User: How can a small helical binder grip a patch of strands and loops where greasy side chains sit among charges and backbone groups that need hydrogen-bond partners? The target is a peptidase inhibitor family I36 protein from an unclassified Amycolatopsis.

Target sequence: MRHLSQRLAAVTLLAAATTAVSAAPGYAATGYDRCPSGYFCLFADANGGGTIAYFHFGSPDLRQQHIDNAATSVWNRSSDAFALCDSYNYAGQITDVFPGARSNLDASENNRASSVNKGAHSC

Starting binder, 79 residues: SMAELRRKYPSFYIAVFKDLAQIPTSEGKRRYVDQEFERLESQVRKGLLPPEVLEQLKAVVEDVRRLVEAGADFEALLQ

Model: It needs to cover the nonpolar surface while satisfying the polar groups it buries. All structures and outcomes here are computed, with each effect inferred by comparing modelled interfaces, and none is measured. Mutations are always in the binder, and each candidate is compared with the template, the best design so far.

User: Does p.Tyr9Phe/p.Phe12Leu/p.Ala15Ser improve or worsen binding?

Model: It worsens predicted binding sharply. In the template, helix 2 rests Phe12 on target Ala120 and Ala15 on target His121, while loop residue Tyr9 has no steady partner. The candidate has no reliable docked position, and no single mutation can be blamed.

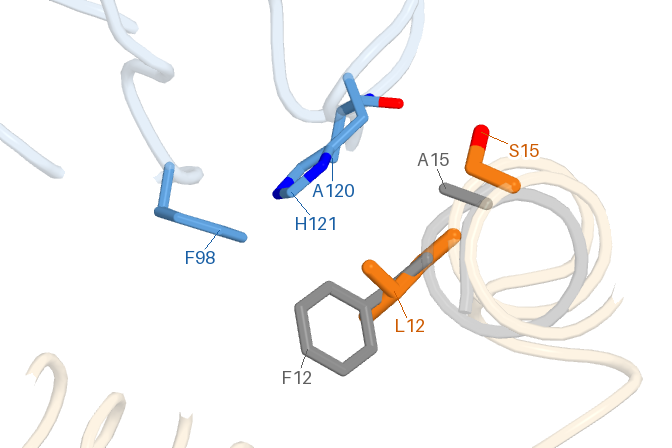
Binder p.Phe12Leu/p.Ala15Ser near target Phe98, Ala120 and His121, with old side chains gray, new ones orange and target residues blue. Dashes in these pictures mark polar contacts in a single prediction; the discussion ignores those that don't recur across predictions.

User: What does p.Ser11Leu/p.Ala15Leu/p.Gln43Asp do to affinity?

Model: It greatly reduces predicted affinity, leaving the placement uncertain. Ser11 hydrogen-bonds to the backbone of target Ala120, and Gln43, in helix 3, to target Thr95 and the Asp96 backbone. Leucines add bulk against the target loop, and aspartate brings a negative charge toward Asp96; either could hurt.

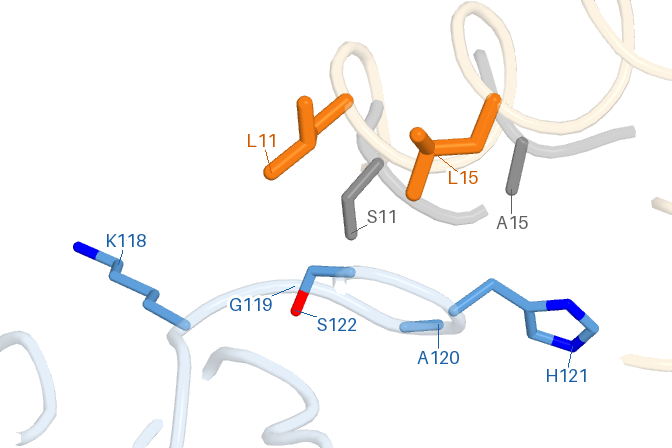
Binder p.Ser11Leu/p.Ala15Leu beside target Gly119, Ala120 and His121.

User: Does binding survive p.Asp19Thr/p.Arg31Ala/p.Leu48Trp intact?

Model: No, it is predicted to weaken severely, with no dependable complex. Asp19 and Arg31 have no steady target contacts. Loop residue Leu48 lies against target Thr95 and Val97 and pairs its backbone with Phe98, making tryptophan the natural suspect, though this candidate doesn't isolate it.

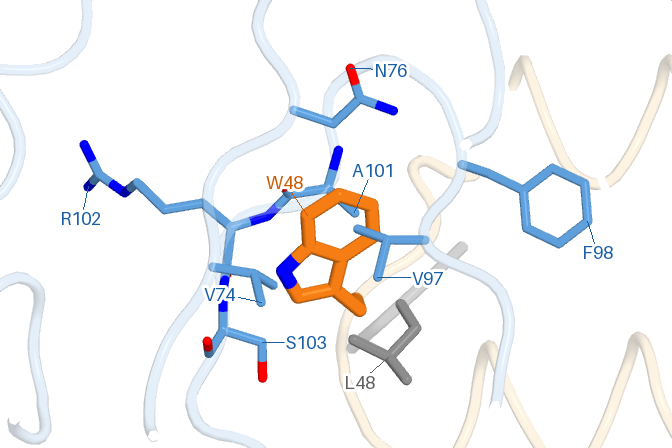
Binder p.Leu48Trp near target Val97, Phe98 and Ala101.

User: Is p.Gly47Tyr/p.Leu48Trp/p.Leu49Trp a neutral change?

Model: No, it is highly detrimental in the model, which cannot settle on a docking. Gly47 only grazes target Ala101 through Ser103, and Leu49 leans on target Phe98. Consecutive aromatic residues may overcrowd this loop, which also loses glycine's flexibility.

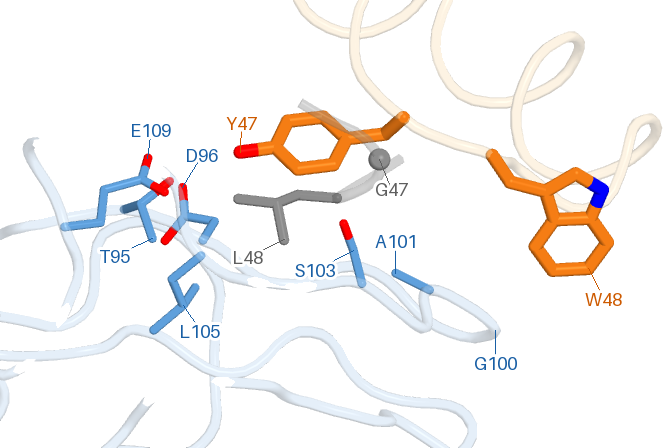
Binder p.Gly47Tyr/p.Leu48Trp near target Thr95, Ala101 and Ser103.

User: Briefly: p.Ser11Gly and binding?

Model: Predicted binding is badly impaired, and the binder's position becomes uncertain. Ser11 touches target Gly119 as well as bonding to Ala120. Glycine removes the hydroxyl and tends to loosen helices, either of which could explain the loss.

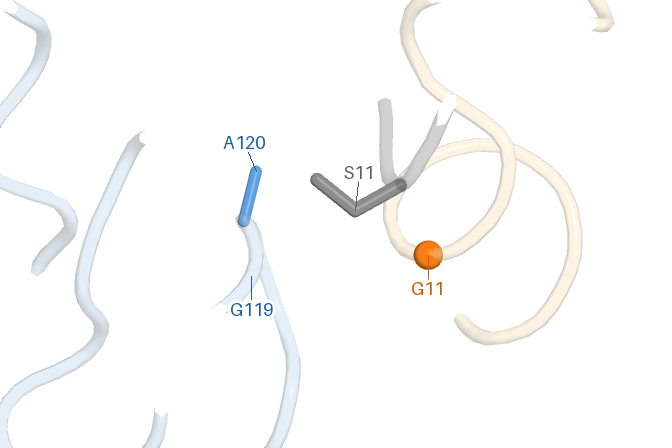
Binder p.Ser11Gly beside target Gly119 and Ala120.

User: Would p.Gln43Asn bind less well than the template?

Model: Yes, far less well by prediction, with no trustworthy arrangement. Asparagine keeps the amide but is a carbon shorter, so it may struggle to bridge target Thr95 and the Asp96 backbone as glutamine does.

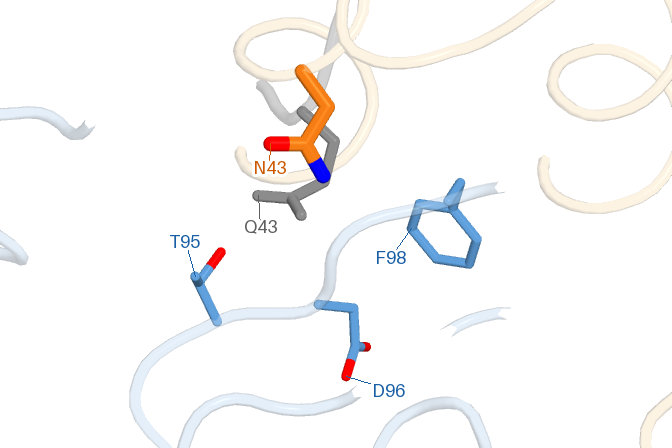
Binder p.Gln43Asn near target Thr95, Asp96 and Phe98.

User: Can you tell me whether p.Glu36Ile helps or harms binding?

Model: It harms predicted binding greatly, and no convincing complex forms. Glu36, in helix 3, has no steady target partner in this template, so the contacts don't explain the result.

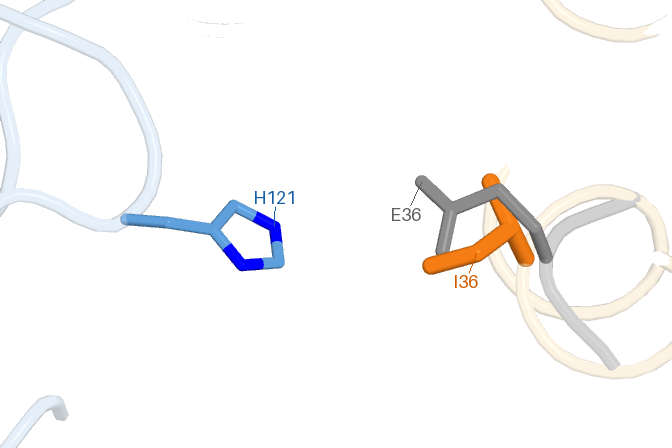
Binder p.Glu36Ile near target His121.

User: How does p.Lys46Pro/p.Leu48Phe/p.Leu57Phe affect affinity?

Model: Computed affinity falls steeply, without a reliable docking. Lys46 forms salt bridges with target Asp106 and Glu109 and a backbone hydrogen bond to Ser103. Proline removes the charge and may distort helix 3. The phenylalanines also enlarge both residue 48 and helix 4's Leu57, which rests on target Phe98, so the causes are entangled.

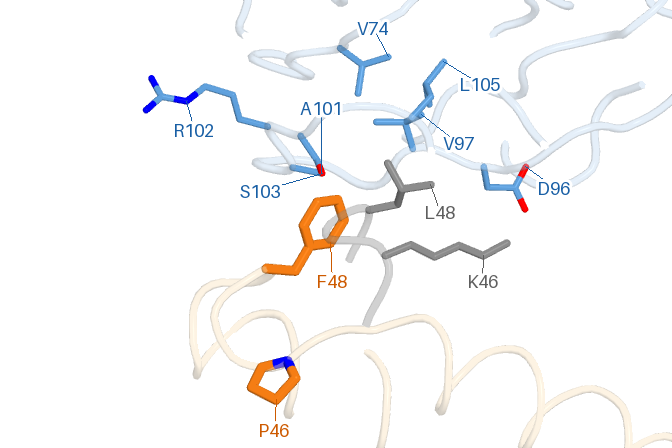
Binder p.Lys46Pro/p.Leu48Phe near target Val97, Ser103 and Leu105.

User: Does binding hold up under p.Ser11Gly/p.Leu48Gln/p.Leu57Ser?

Model: No, it is predicted to weaken drastically, and the fit is unresolved. Polar side chains replace the leucines lying on target Val97 and Phe98. However, p.Ser11Gly is already damaging alone, so this says little about the other mutations.

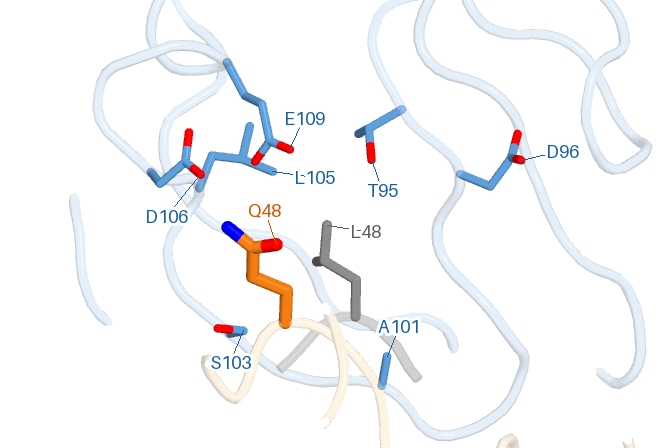
Binder p.Leu48Gln near target Thr95, Ser103 and Glu109.

User: Is p.Leu48Trp neutral by itself?

Model: No, the prediction is strongly unfavorable, again with no settled placement. The broad, rigid indole probably fits poorly where leucine meets target Thr95 and Val97. That could suffice to explain the earlier candidates containing it.

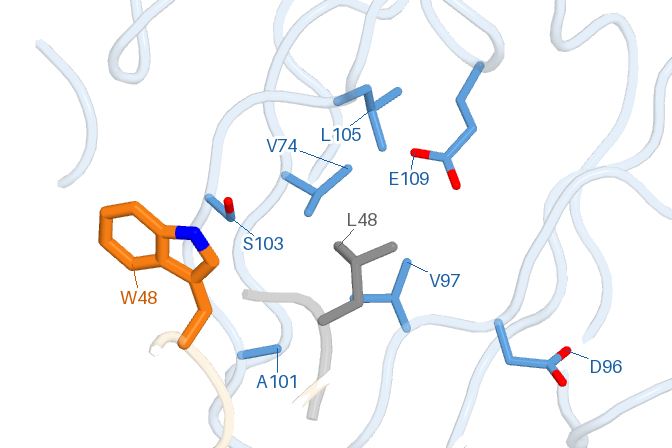
Binder p.Leu48Trp near target Asp96, Val97 and Ala101.

User: In short, p.Val53Thr and binding?

Model: It severely impairs modelled binding and leaves the docking in doubt. Val53, in helix 4, only brushes target Phe98 and Pro99. Threonine has a similar shape but swaps a methyl for a hydroxyl, perhaps unwelcome beside those nonpolar rings, though so faint a contact hardly explains so large an effect.

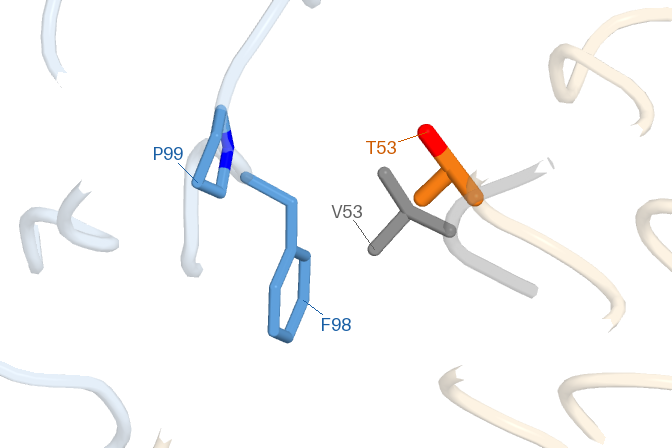
Binder p.Val53Thr beside target Phe98 and Pro99.

User: Would p.Ala15Ser bind less well than the template?

Model: No, it is predicted to bind far better, and it becomes the template. Serine rests on target His121 as alanine does, while binder Ser11 trades its contact with target Gly119 for Ser122. A small polar group may suit the histidine's surroundings, but Ser15 shows no new hydrogen bond to account for the gain. The first candidate's loss therefore seems to involve its other mutations.

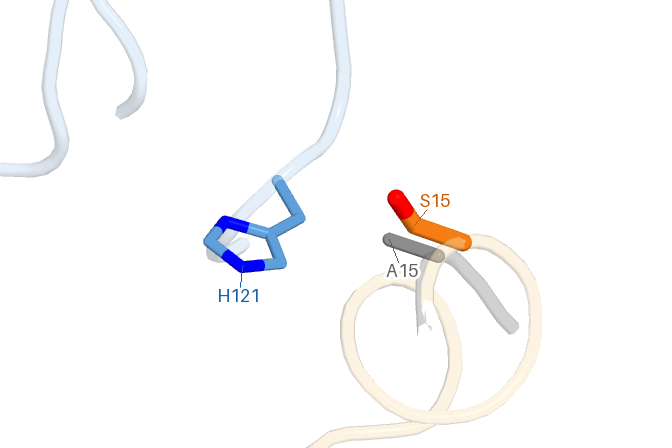
Binder p.Ala15Ser beside target His121.

User: Does p.Leu40Val improve or worsen binding?

Model: It makes predicted binding much worse, with no credible docking. Leu40, in helix 3, has no steady target contact. A smaller, beta-branched residue might disturb the binder's own helices, but that is conjecture.

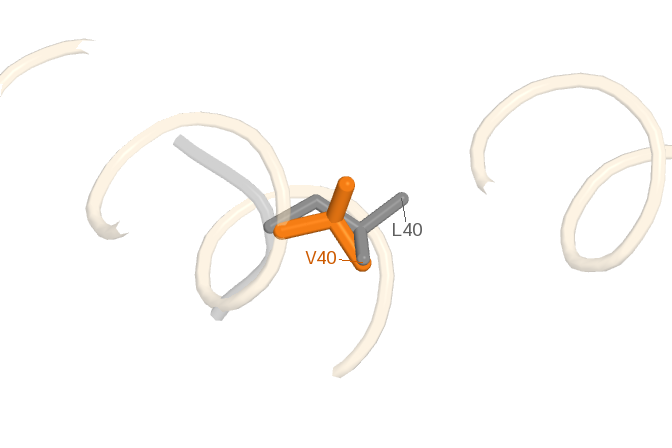
Binder p.Leu40Val, with no target residue close enough to draw.

User: What does p.Ser11Thr/p.Ser15Asn/p.Leu57Ala do to affinity?

Model: It cuts predicted affinity heavily, and the model cannot place the binder with confidence. Threonine keeps a hydroxyl for target Ala120, asparagine adds bulk beside His121, and alanine shortens the side chain covering Phe98. Their effects can't be separated here.

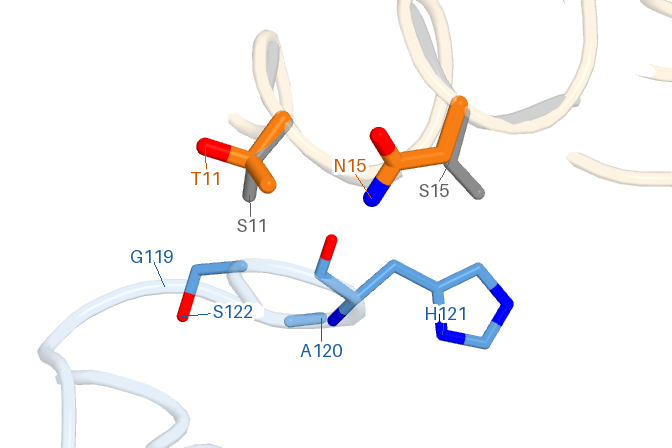
Binder p.Ser11Thr/p.Ser15Asn near target Ala120, His121 and Ser122.

User: Does binding survive p.Gln43Lys?

Model: No, it weakens greatly in the prediction, with no dependable fit. A positive charge near target Asp96 sounds attractive, but glutamine bonds to that residue's backbone and to Thr95. Its amide both donates and accepts hydrogen bonds, whereas lysine's longer side chain only donates, so a match of length and geometry probably matters more.

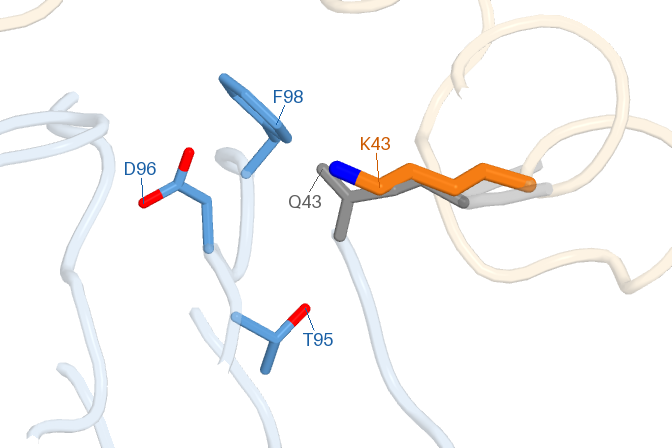
Binder p.Gln43Lys near target Thr95, Asp96 and Phe98.

User: Is p.Ser11Thr/p.Leu48Arg/p.Pro50Glu neutral for binding?

Model: No, it is predicted to be beneficial, and all three mutations join Ser15 in the template. Residue 48 gives up leucine's contacts with target Thr95, Val97 and Phe98. As arginine it lies on Ala101 and Ser103, hydrogen-bonds to Ser103 and forms a salt bridge with Glu109. A flexible, charged chain may thus reach partners that the aromatic residues and glutamine cannot use as well.

Thr11 keeps the bond to target Ala120 and touches Gly119 as well as Ser122. Glu50 retains only Gly100 from proline's contacts with target Phe98, Gly100 and Ala101. Elsewhere in the binder, Tyr9 settles on target Phe98, while Lys46 keeps its salt bridges but loses its packing and its bond to Ser103. The credit belongs to the set.

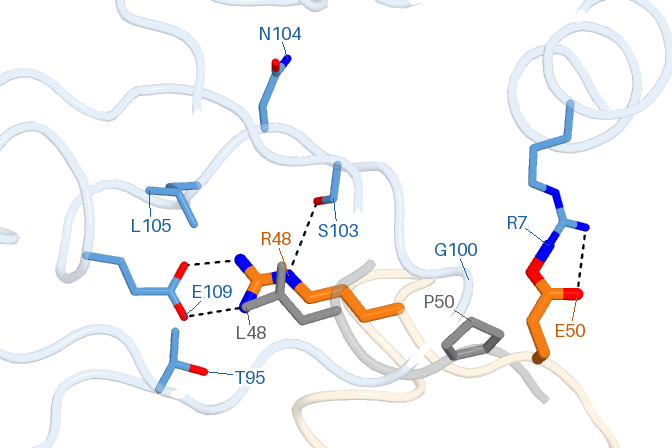
Binder p.Leu48Arg/p.Pro50Glu near target Gly100, Ser103 and Glu109.

User: Briefly: p.Phe12Leu/p.Lys18Glu/p.Glu36Ile and binding?

Model: Predicted binding is greatly impaired, and the binder shifts. In this template, Phe12 covers target Ala120 and His121 and pairs backbones with Ala120, while Glu36 hydrogen-bonds to His121. In the candidate, Leu12 moves to target Ser79 and Pro99, Ile36 meets Phe98, and previously unengaged residue 18 touches Arg2. Binder Thr11 also leaves target Ala120 for Ser79, and Tyr9 leaves Phe98 for Pro99. Losing hold of the His121 loop plausibly outweighs the new contacts.

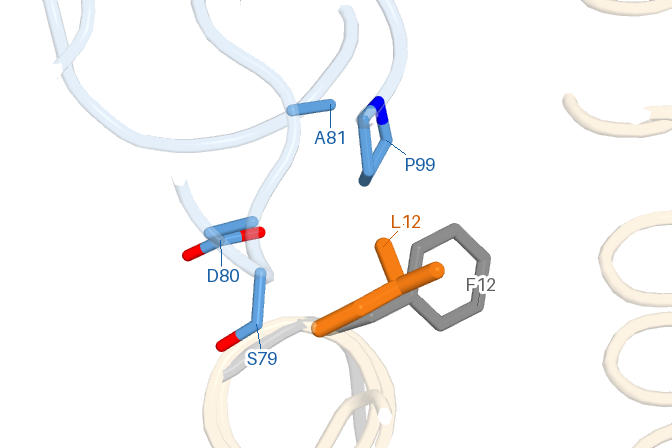
Binder p.Phe12Leu near target Ser79, Asp80 and Pro99.

User: Would p.Phe12Leu/p.Glu36Ile/p.Gln43Asn bind less well than the template?

Model: Yes, less well in the model, though the drop is milder. The binder shifts similarly, with Thr11 and Leu12 bonding to target Ser79. Ile36 exchanges the His121 bond for packing on target Phe98 and Ala120. Asn43 loses target Thr95 but bonds to the backbones of Asp96 and Phe98, so the shorter amide can find partners, although apparently not the same bridge.

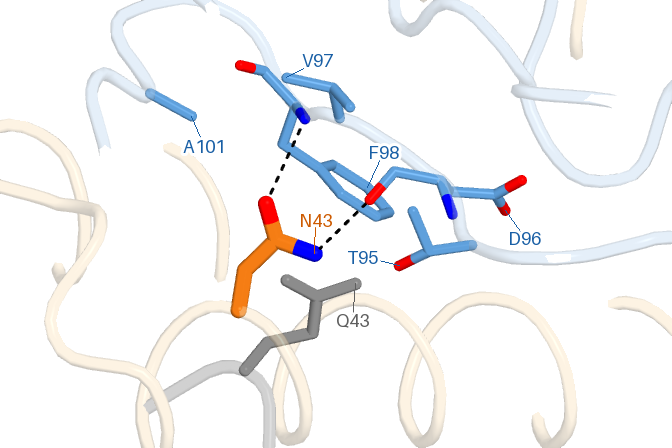
Binder p.Gln43Asn near target Thr95, Asp96 and Phe98.

User: Does p.Tyr9Phe improve or worsen binding?

Model: It worsens predicted binding sharply, leaving no reliable complex. Tyr9 lies against target Phe98, and phenylalanine keeps the ring. The hydroxyl seems to matter, but it shows no hydrogen bond to the target, so the contacts don't say why.

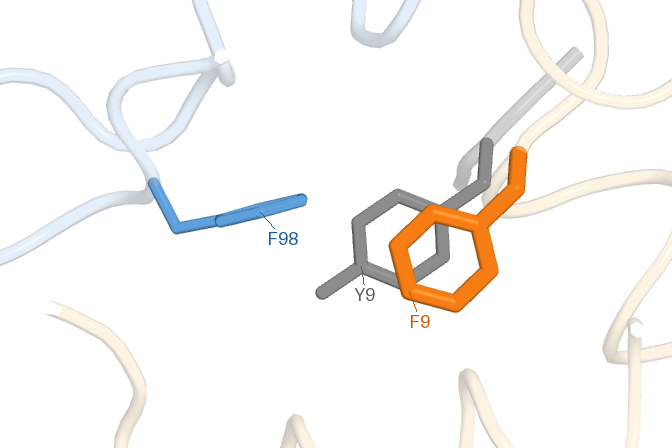
Binder p.Tyr9Phe beside target Phe98.

User: Which design comes out best overall?

Model: The one carrying p.Ser11Thr/p.Ala15Ser/p.Leu48Arg/p.Pro50Glu. It is predicted to bind far better than the starting design, and its interface is modelled with confidence.

Final sequence: SMAELRRKYPTFYISVFKDLAQIPTSEGKRRYVDQEFERLESQVRKGRLEPEVLEQLKAVVEDVRRLVEAGADFEALLQ

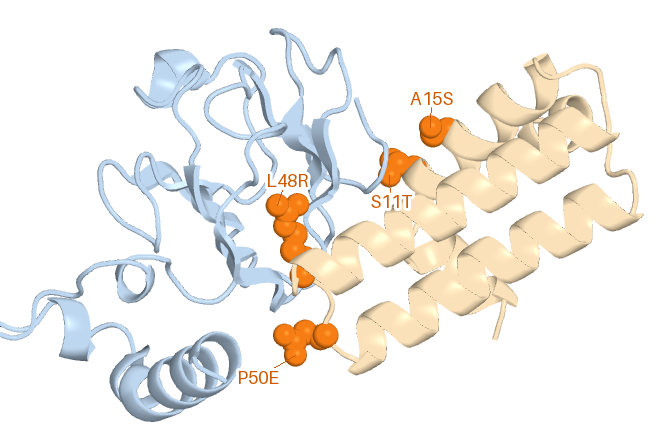
The whole final complex, with the target pale blue, the binder pale orange and side chains that differ from the start as orange spheres.

User: What does this target want from a binder?

Model: The predictions favor a nonpolar cover for target Phe98, supplied by binder Tyr9, Leu49, Val53 and Leu57, with well-fitted polar contacts around it. At the target loop from Gly119 to Ser122, they favor small hydroxyl-bearing residues at binder positions 11 and 15, with Phe12 and Glu36 retained against His121. Binder position 43 does best with glutamine, bridging target Thr95 and the Asp96 backbone. Long, positive side chains suit binder positions 46 and 48, facing target Asp106 and Glu109, although Arg48, like Thr11 and Glu50, is supported only in combination.

The predictions disfavor aromatic bulk at binder position 48, glycine at 11, and shorter or charged replacements at 43. They also warn against assuming a conservative swap is safe: removing the hydroxyl from Tyr9, adding one at Val53 or trimming Leu40 each costs a great deal of predicted binding.